Student: What surface does this minibinder cover on its target, a class I cytochrome c from Thiocapsa?

The target is: MLAETCHGCHGPNGVSMGPAAPTIAGFDRQYLIRVLQEFREDERESTIMGRIMTGYRPAEIRRMASYFAAQTWASADVQLDRVVVEQGRAIHEHACVECHQDGGRHQDRDTPRIAGQWPIYLLFQLESFRDRPTSIRQPSKMREALEALSDDDLGALAQYYASER

The starting binder is: SISEEILEYLVKNAKELDPKVDDWYVYQQLRIIAKAGDIDILEEIAKSFRENGQPALEMIAEGVIRKALGLPQPN

A model of the two together, with the target as the first chain:
């Protein structure tokens, strides 16, 4: 019942049909709890997720996080520009790989999987992190890496991470 | 103008575009319009995507509009 209210945007079992709503199936449970709580407490800027999350108690947030963490990840089925993907790979290897390991497949309570995610979602998140850094919690190393990147660089990163399955 | 040429193409082809294939292409075209400062044209394209059953492409246009206006991305 609780998970079904998320289905409209995040897809059945948290596997999104894109382009701007992320797949959340298989994310680290503690990461999900933190982000959902940040939305509810208006500590993470949002257009809709914050309002949705005010309707849930902490125990319900934990149940939703447990449910989605138990679901199986499925990478986005998109066509990508291979030249742009390779440009993004270079940026990843230079500036992002220390934390977003294994092509962005690595995840833990602080770092979400980004490999195989919808490229438009990734782009919008990268723009938010770079352009509105006080509105979204992020490590200082991530803020520093993103400050140096152009709009084209963010697009290339999004293409690259979407290409990693 | 280039913005009006992009508008004409995207409106004419709105129903035929496939968000899984064309999302990046559409984003790049909308970005050209945004760089030109033609926000009213971006809004017209977003409206056309909505009216032609393209909510995914509409959301891309909304994200480009919001970035151009300094507003939060759809989230």
């Amino acid at each position: 019942m609780l998970a079904e209210t998320c289905h409209g945007c995040h897809g059945p079992n948290g596997v999104s049909m894109g382009p701007a709503a992320p797949t959340i199936a298989g994310f680290d449970r503690q990461y999900l709890i933190r982000v959902l709580q940040e939305f509810r407490e208006d500590e993470r800027e949002s257009t809709i997720m914050g309002r949705i999350m005010t309707g849930y108690r902490p125990a319900e947030i934990r149940r939703m996080a447990s449910y989605f963490a138990a679901q199986t990840w499925a990478s986005a089925d998109v066509q990508l520009d291979r030249v742009v993907v390779e440009q993004g790979r270079a940026i990843h290897e230079h500036a992002c790989v220390e934390c977003h390991q294994d092509g962005g497949r690595h995840q833990d309570r602080d770092t979400p999987r980004i490999a195989g995610q919808w490229p438009i979602y990734l782009l919008f998140q990268l723009e938010s992190f770079r352009d509105r850094p006080t509105s979204i919690r992020q490590p200082s190393k991530m803020r520093e890496a993103l400050e140096a990147l152009s709009d084209d660089d963010l697009g290339a990163l999004a293409q690259y991470y979407a290409s990693e399955r | 103008s280039i913005s009006e040429e992009i508008l004409e193409y995207l409106v004419k082809n709105a129903k035929e575009l496939d968000p899984k294939v064309d999302d990046w292409y559409v984003y790049q075209q909308l970005r050209i319009i945004a760089k030109a400062g033609d926000i009213d044209i971006l809004e017209e394209i977003a409206k056309s995507f909505r009216e032609n059953g393209q909510p995914a492409l509409e959301m891309i246009a909304e994200g480009v509009i919001r970035k151009a206006l300094g507003l939060p991305q759809p989230n």

Tutor: It covers a hydrophobic patch formed by the target's Ile120, Leu123 and Phe124, bordered by acidic Glu127 and Asp151 and several loops. The binder uses helices 2 and 4 and its C-terminal tail. All structures and outcomes here are computed predictions, unchecked by experiment. Each round mutates the best design so far, called the reference.

Student: Round 1 is Tyr27→Phe/Lys67→Thr. For binding, is that an upgrade or a downgrade?

Tutor: A large predicted downgrade. In the reference, Tyr27 on helix 2 rests against the target's Leu123, and Lys67 on helix 4 forms a salt bridge with its Asp151. The variant cannot be placed reliably, so neither mutation can be singled out.

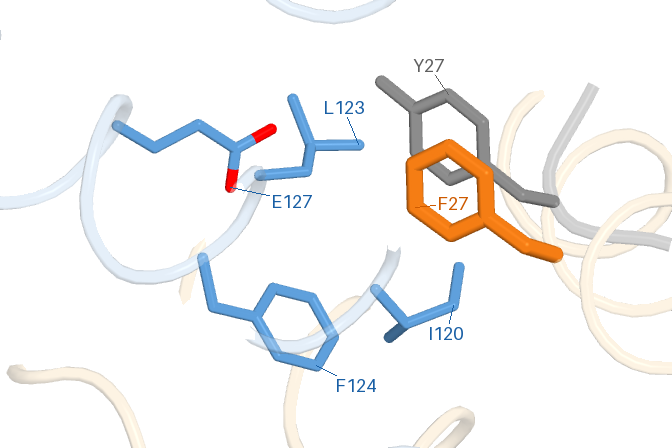
Tyr27→Phe, with the old side chain gray, the new one orange, and target residues Ile120, Leu123, Phe124 and Glu127 blue. Here and below, any dashes link polar atoms that lie close in one sampled model; the text goes by what most predictions agree on, which may be fewer bonds.

Student: How do you rate Gln73→Trp in round 2?

Tutor: Harmful to predicted binding, most likely. Gln73, in the tail, lies against the target's Phe124 and hydrogen-bonds to its Glu127. A bulky indole may not fit there, though there is no dependable model of the variant to confirm that.

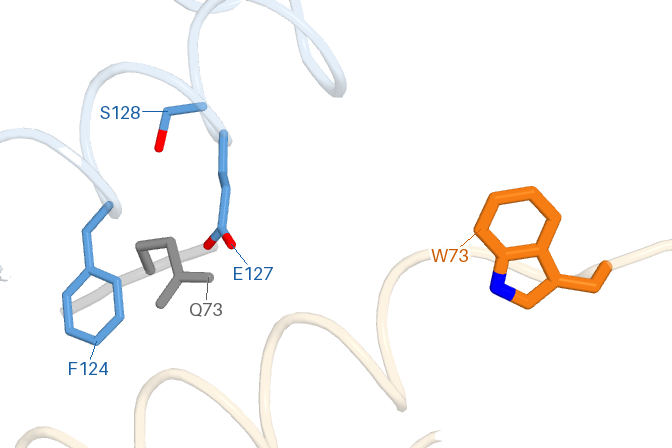
Gln73→Trp laid onto the reference pose, beside target Phe124, Glu127 and Ser128.

Student: Is round 3, Lys67→Tyr/Leu71→Gln, predicted to strengthen or weaken binding?

Tutor: To weaken it. Tyrosine lacks the charge that pairs Lys67 with the target's Asp151, while Leu71, in the tail, only grazes the target's Arg132. The variant's placement is uncertain, leaving the cause open.

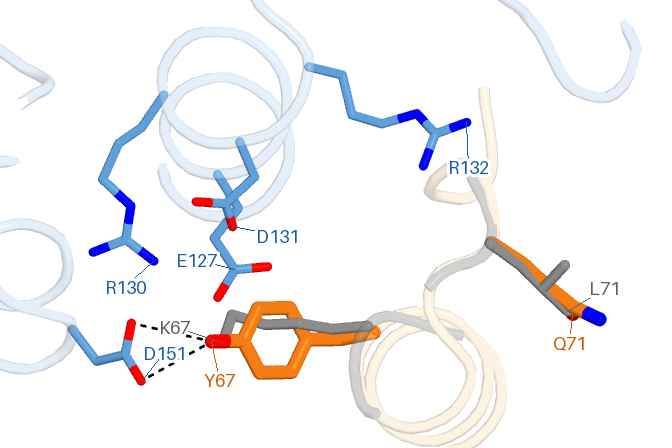
Lys67→Tyr/Leu71→Gln near target Glu127, Arg130, Arg132 and Asp151.

Student: Is it true that Asp23→Tyr, in round 4, would leave binding unaffected?

Tutor: No, predicted binding rises sharply, and this becomes the reference. Asp23, on helix 2, touches only the target's Ile120. Tyrosine also reaches its Val78, Gln79 and Pro119, and hydrogen-bonds to the Gln79 backbone. The ring probably suits this largely nonpolar site better than a short, charged side chain. The binder's Tyr27 also gains a hydrogen bond to target Glu127.

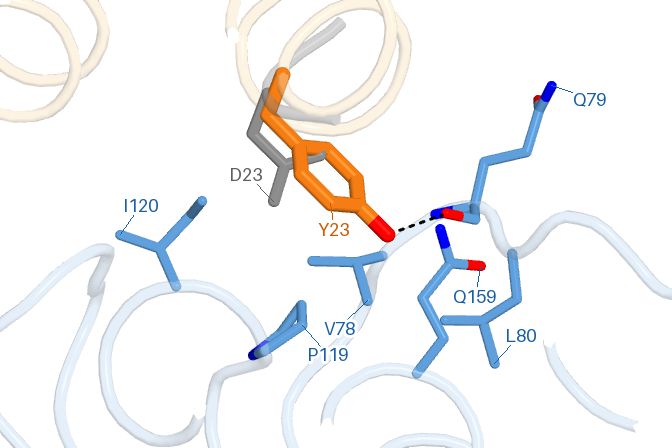
Asp23→Tyr among target Val78, Gln79, Pro119 and Ile120.

Student: Can round 5's Tyr27→Gln/Arg31→Trp out-bind the reference?

Tutor: No, it is predicted to fall far short. Helix 2 gives up the tyrosine that meets target Leu123 and Glu127, and the arginine that pairs with target Asp151. Either loss could matter, but no trustworthy complex emerges to show what replaces them.

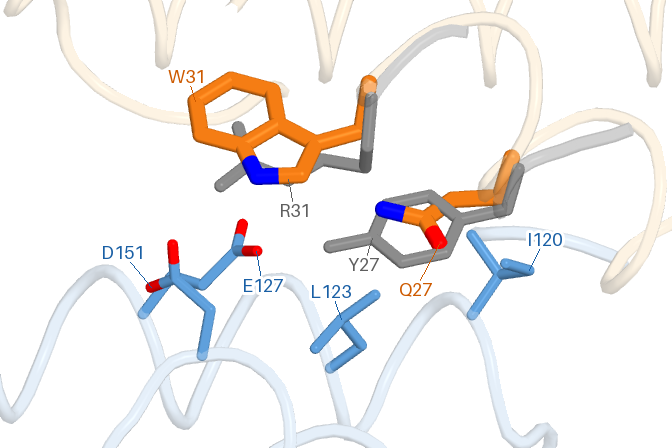
Tyr27→Gln/Arg31→Trp with target Ile120, Leu123, Glu127 and Asp151.

Student: Round 6 brings Lys20→Asp/Asn75→Ile. Upgrade or downgrade?

Tutor: A predicted upgrade, and both mutations carry forward. Position 20, on helix 2, keeps its backbone hydrogen bond to target Gln79. At the tail's tip, Asn75 hydrogen-bonds to the target's Glu45, Thr47, Ile48 and Met49; isoleucine instead nestles against its Ala20, Tyr121, Phe124 and Gln125. The binder's Met59 also picks up target Pro19. Hydrophobic burial may explain the gain, though neither mutation is tested alone.

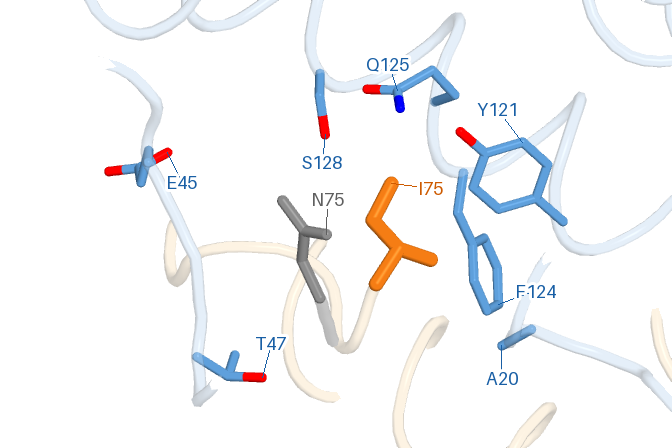
Asn75→Ile with target Ala20, Glu45, Thr47, Tyr121, Phe124 and Gln125.

Student: How would you rate Met59→Phe/Gly63→Met in round 7?

Tutor: Most likely very harmful, by the prediction. On helix 4, Phe59 keeps target Ala20 but loses Pro19, while Met63 presses on target Phe124, which glycine hardly reaches. Helix 2 gains some packing, but the tail loses contacts with the target's Arg132, Glu127 and Phe124. The added bulk may shift the binder, though the contacts do not clearly explain so large a drop.

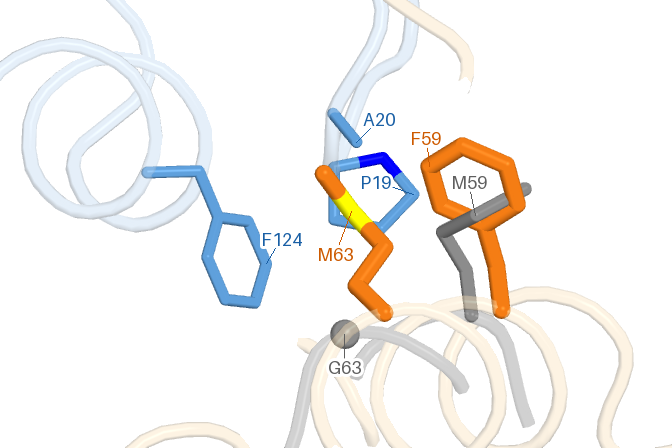
Met59→Phe/Gly63→Met beside target Pro19, Ala20 and Phe124.

Student: Should round 8's Asp20→Lys/Trp24→Thr/Ile60→Met/Lys67→Glu strengthen or weaken binding?

Tutor: It is predicted to weaken it greatly, with no reliable bound arrangement. In the reference, Trp24 covers target Gly155 and Gln159, and Ile60 meets target Ile120. Threonine offers much less surface, and Glu67 may be repelled by the target's Glu127 and Asp151, but these effects cannot be separated.

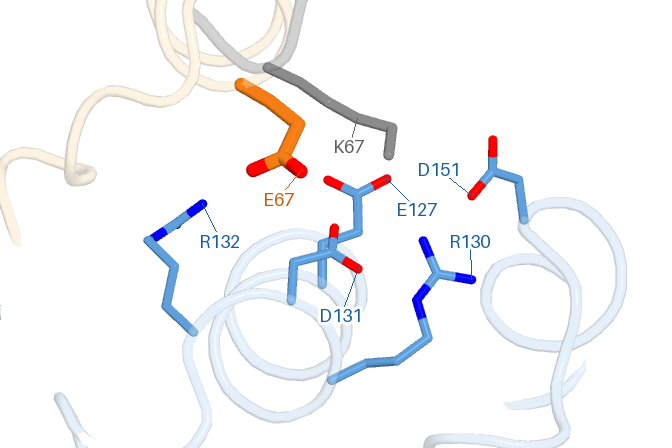
Lys67→Glu near target Glu127, Arg130, Asp131 and Asp151.

Student: Would Leu71→His/Ile75→Val leave binding unaffected in round 9?

Tutor: No, computed binding drops. His71, like leucine, just brushes target Arg132. Val75 retains the target's Tyr121 and Phe124 but no longer reaches its Ala20 or Gln125, so the shorter side chain is a plausible cause.

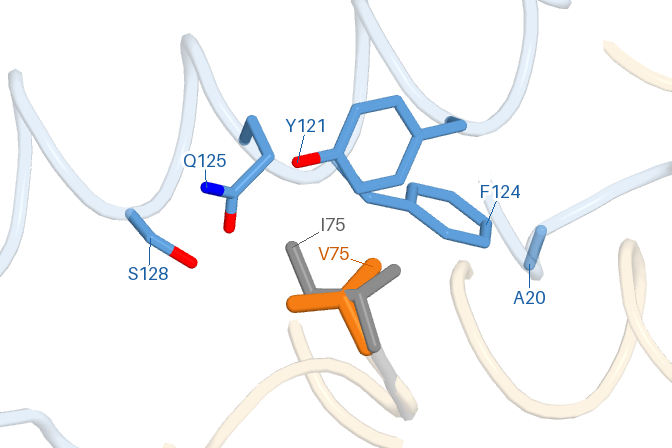
Ile75→Val with target Ala20, Tyr121, Phe124 and Gln125.

Student: In round 10, can Tyr23→Phe/Trp24→Tyr/Gly63→Met/Ile75→Val out-bind the reference?

Tutor: No, its predicted binding falls far short. Phenylalanine lacks the hydroxyl that Tyr23 can offer the target's Gln79 backbone, and both Met63 and Val75 appear in earlier losing variants. With no credible structure for this complex, these remain suspects only.

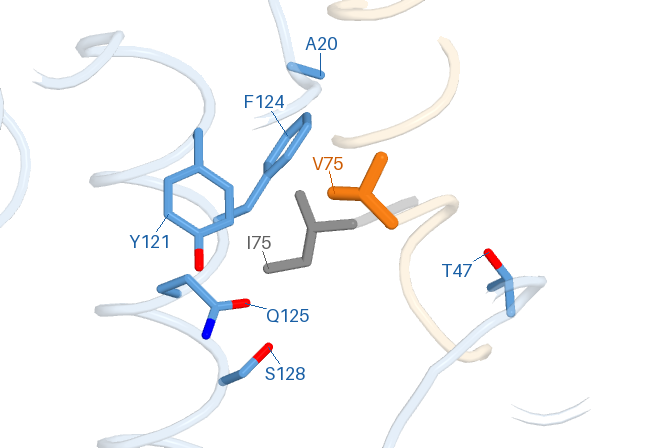
Ile75→Val near target Ala20, Thr47, Tyr121 and Phe124.

Student: Is Met59→Thr/Lys67→Leu, in round 11, an upgrade or a downgrade?

Tutor: An upgrade in the prediction, and the new reference. Thr59 keeps target Pro19 and releases Ala20. Leu67 gives up the salt bridge to target Asp151, but lies against its Phe124 and Glu127 and removes a positive charge near its Arg130. That may be a good trade, helped by new packing from the binder's Trp24, Tyr27 and Ile60. The tail loses the same contacts as in round 7, so those losses alone probably do not explain that setback.

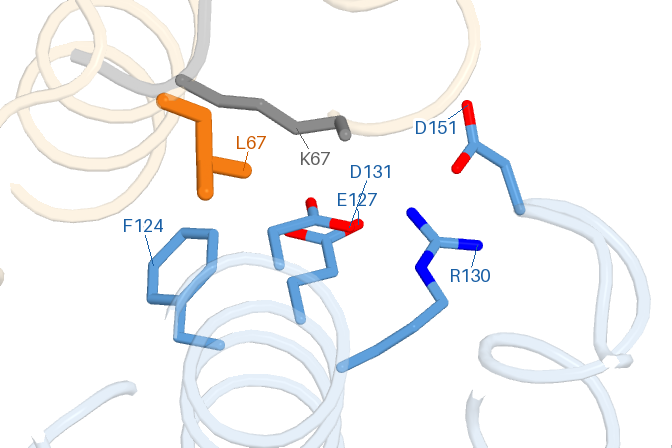
Lys67→Leu with target Phe124, Glu127, Arg130 and Asp151.

Student: Rate round 12's Tyr27→Phe/Lys35→Tyr/Ile60→Trp/Pro74→Arg.

Tutor: Very harmful to modelled binding, most likely. Phe27 cannot make tyrosine's hydrogen bond to target Glu127, and tryptophan may crowd the spot where Ile60 meets target Pro19 and Ile120. In the reference, Pro74 lies along target Ile48 and Met49, while Lys35 scarcely reaches target Asp151. The variant has no well-defined position, so these explanations are tentative.

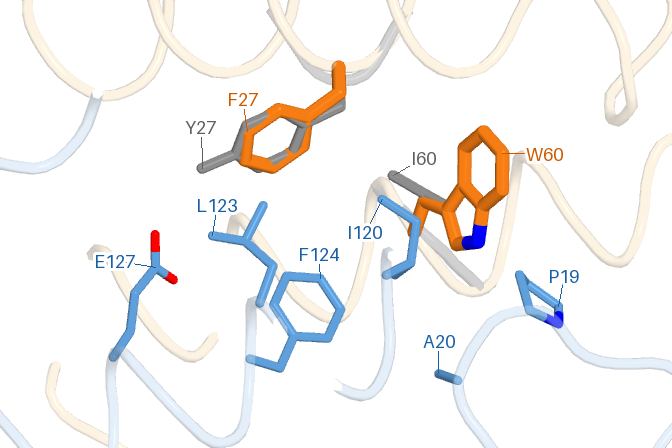
Tyr27→Phe/Ile60→Trp laid onto the reference pose, with target Pro19, Ile120, Leu123 and Glu127.

Student: Is Val11→Ile/Asp20→Lys predicted to strengthen or weaken binding in round 13?

Tutor: Neither; predicted binding stays about the same, and the reference stands. Position 11, on helix 1, makes no lasting target contact either way. Lys20 keeps the backbone bond to target Gln79 and adds a salt bridge to its Asp77. Such pairs often contribute little when water competes for the charges.

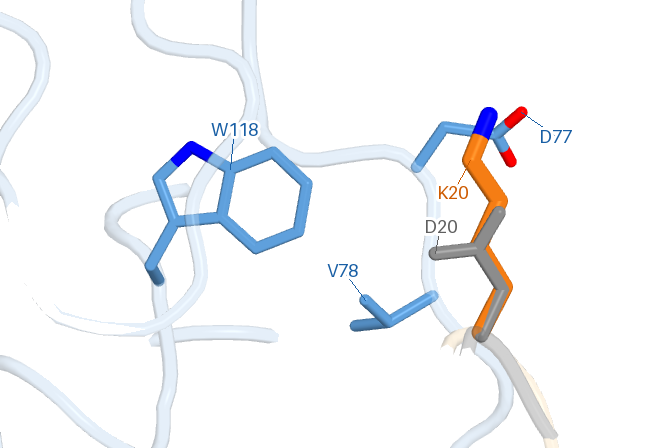
Asp20→Lys beside target Asp77, Val78 and Trp118.

Student: Is it true that round 14's Asp20→Lys/Gln28→Arg/Arg31→Lys/Ala61→Val leaves binding unaffected?

Tutor: No, binding is expected to rise, and all four mutations enter the reference. Arg31 by now only skims target Asp151, whereas Lys31 forms salt bridges with both it and Glu127. Lys20 again pairs with target Asp77, Arg28 comes just within reach of target Asp152, and position 61 stays off the interface. The binder's Tyr23 and Trp24 lose some contacts. Better charge pairing at position 31 is a reasonable guess, but no variant isolates it.

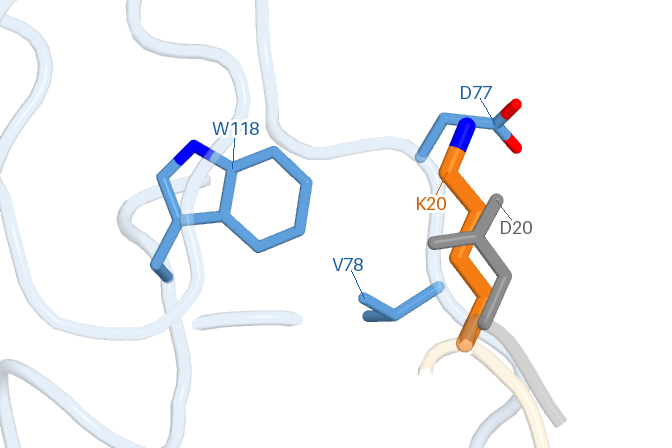
Asp20→Lys with target Asp77, Val78 and Trp118.

Student: Can Lys20→Leu out-bind the reference in round 15?

Tutor: No, the prediction is a tie, so lysine stays. Leucine exchanges the salt bridge to target Asp77 for contact with its Trp118. The backbone bond to target Gln79 survives with lysine, aspartate or leucine, which may be why this position is so tolerant.

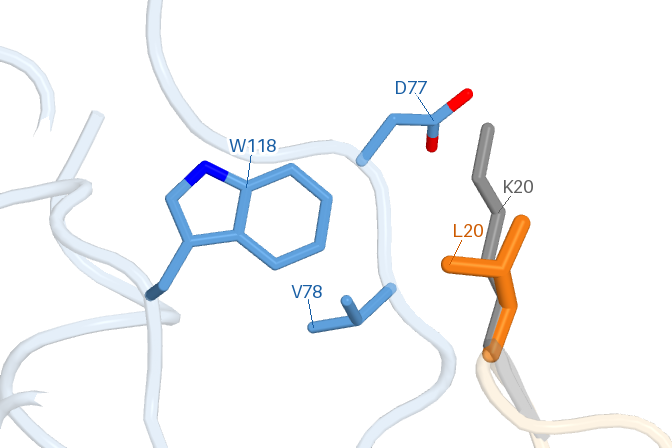
Lys20→Leu near target Asp77, Val78 and Trp118.

Student: Round 16 is Tyr23→Ser/Tyr27→Met. Upgrade or downgrade?

Tutor: A large predicted downgrade. Ser23 makes only faint contact with target Pro19 and Ile120, losing tyrosine's broad packing and its bond to target Gln79. Met27 touches target Ile120 and Leu123 but loses the hydrogen bond to Glu127. The binder's Trp24 gains packing, apparently too little to compensate, and its Lys31 parts from target Asp151.

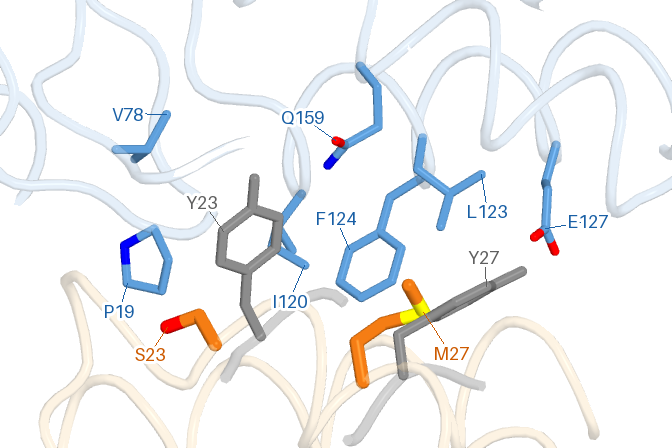
Tyr23→Ser/Tyr27→Met among target Pro19, Val78, Ile120, Leu123 and Glu127.

Student: Which design comes out best overall?

Tutor: The round 14 design, predicted to bind far better than the start. It carries Asp23→Tyr/Gln28→Arg/Arg31→Lys/Met59→Thr/Ala61→Val/Lys67→Leu/Asn75→Ile, with position 20 back at lysine.

Its sequence is: SISEEILEYLVKNAKELDPKVDYWYVYRQLKIIAKAGDIDILEEIAKSFRENGQPALETIVEGVIRLALGLPQPI

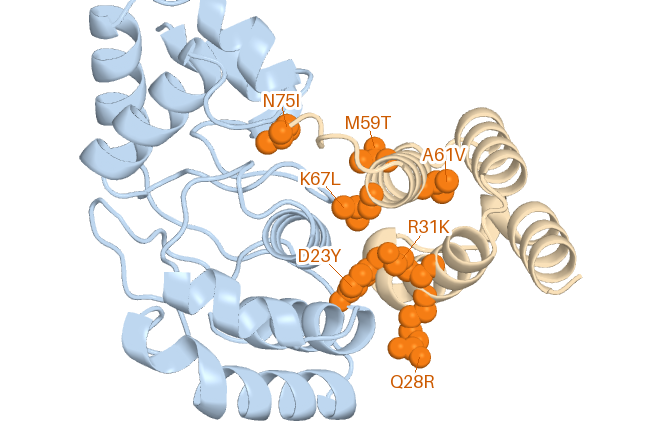
The final complex, with the target pale blue, the binder pale orange, and side chains that differ from the start as orange spheres.

Student: So what does this target want from a binder?

Tutor: The predictions favor tyrosines at binder positions 23 and 27, covering the hydrophobic patch while hydrogen-bonding to the target's Gln79 backbone and Glu127. Tyr23 has the clearest support, as the only gain from a single mutation. With less certainty, they favor lysine at 31 facing the acidic rim, threonine at 59 and isoleucine at 60 against target Pro19, and leucine at 67 against target Phe124. They also favor isoleucine at 75, although its partners shift, ending as target Ala21, Pro22 and Met49. Binder position 20 accepts varied side chains.

They argue against replacing either tyrosine, adding bulk at binder positions 59, 60, 63 or 73, putting an acid at 67, or shortening Ile75. Apart from tryptophan at 73, those warnings rest on combined mutations.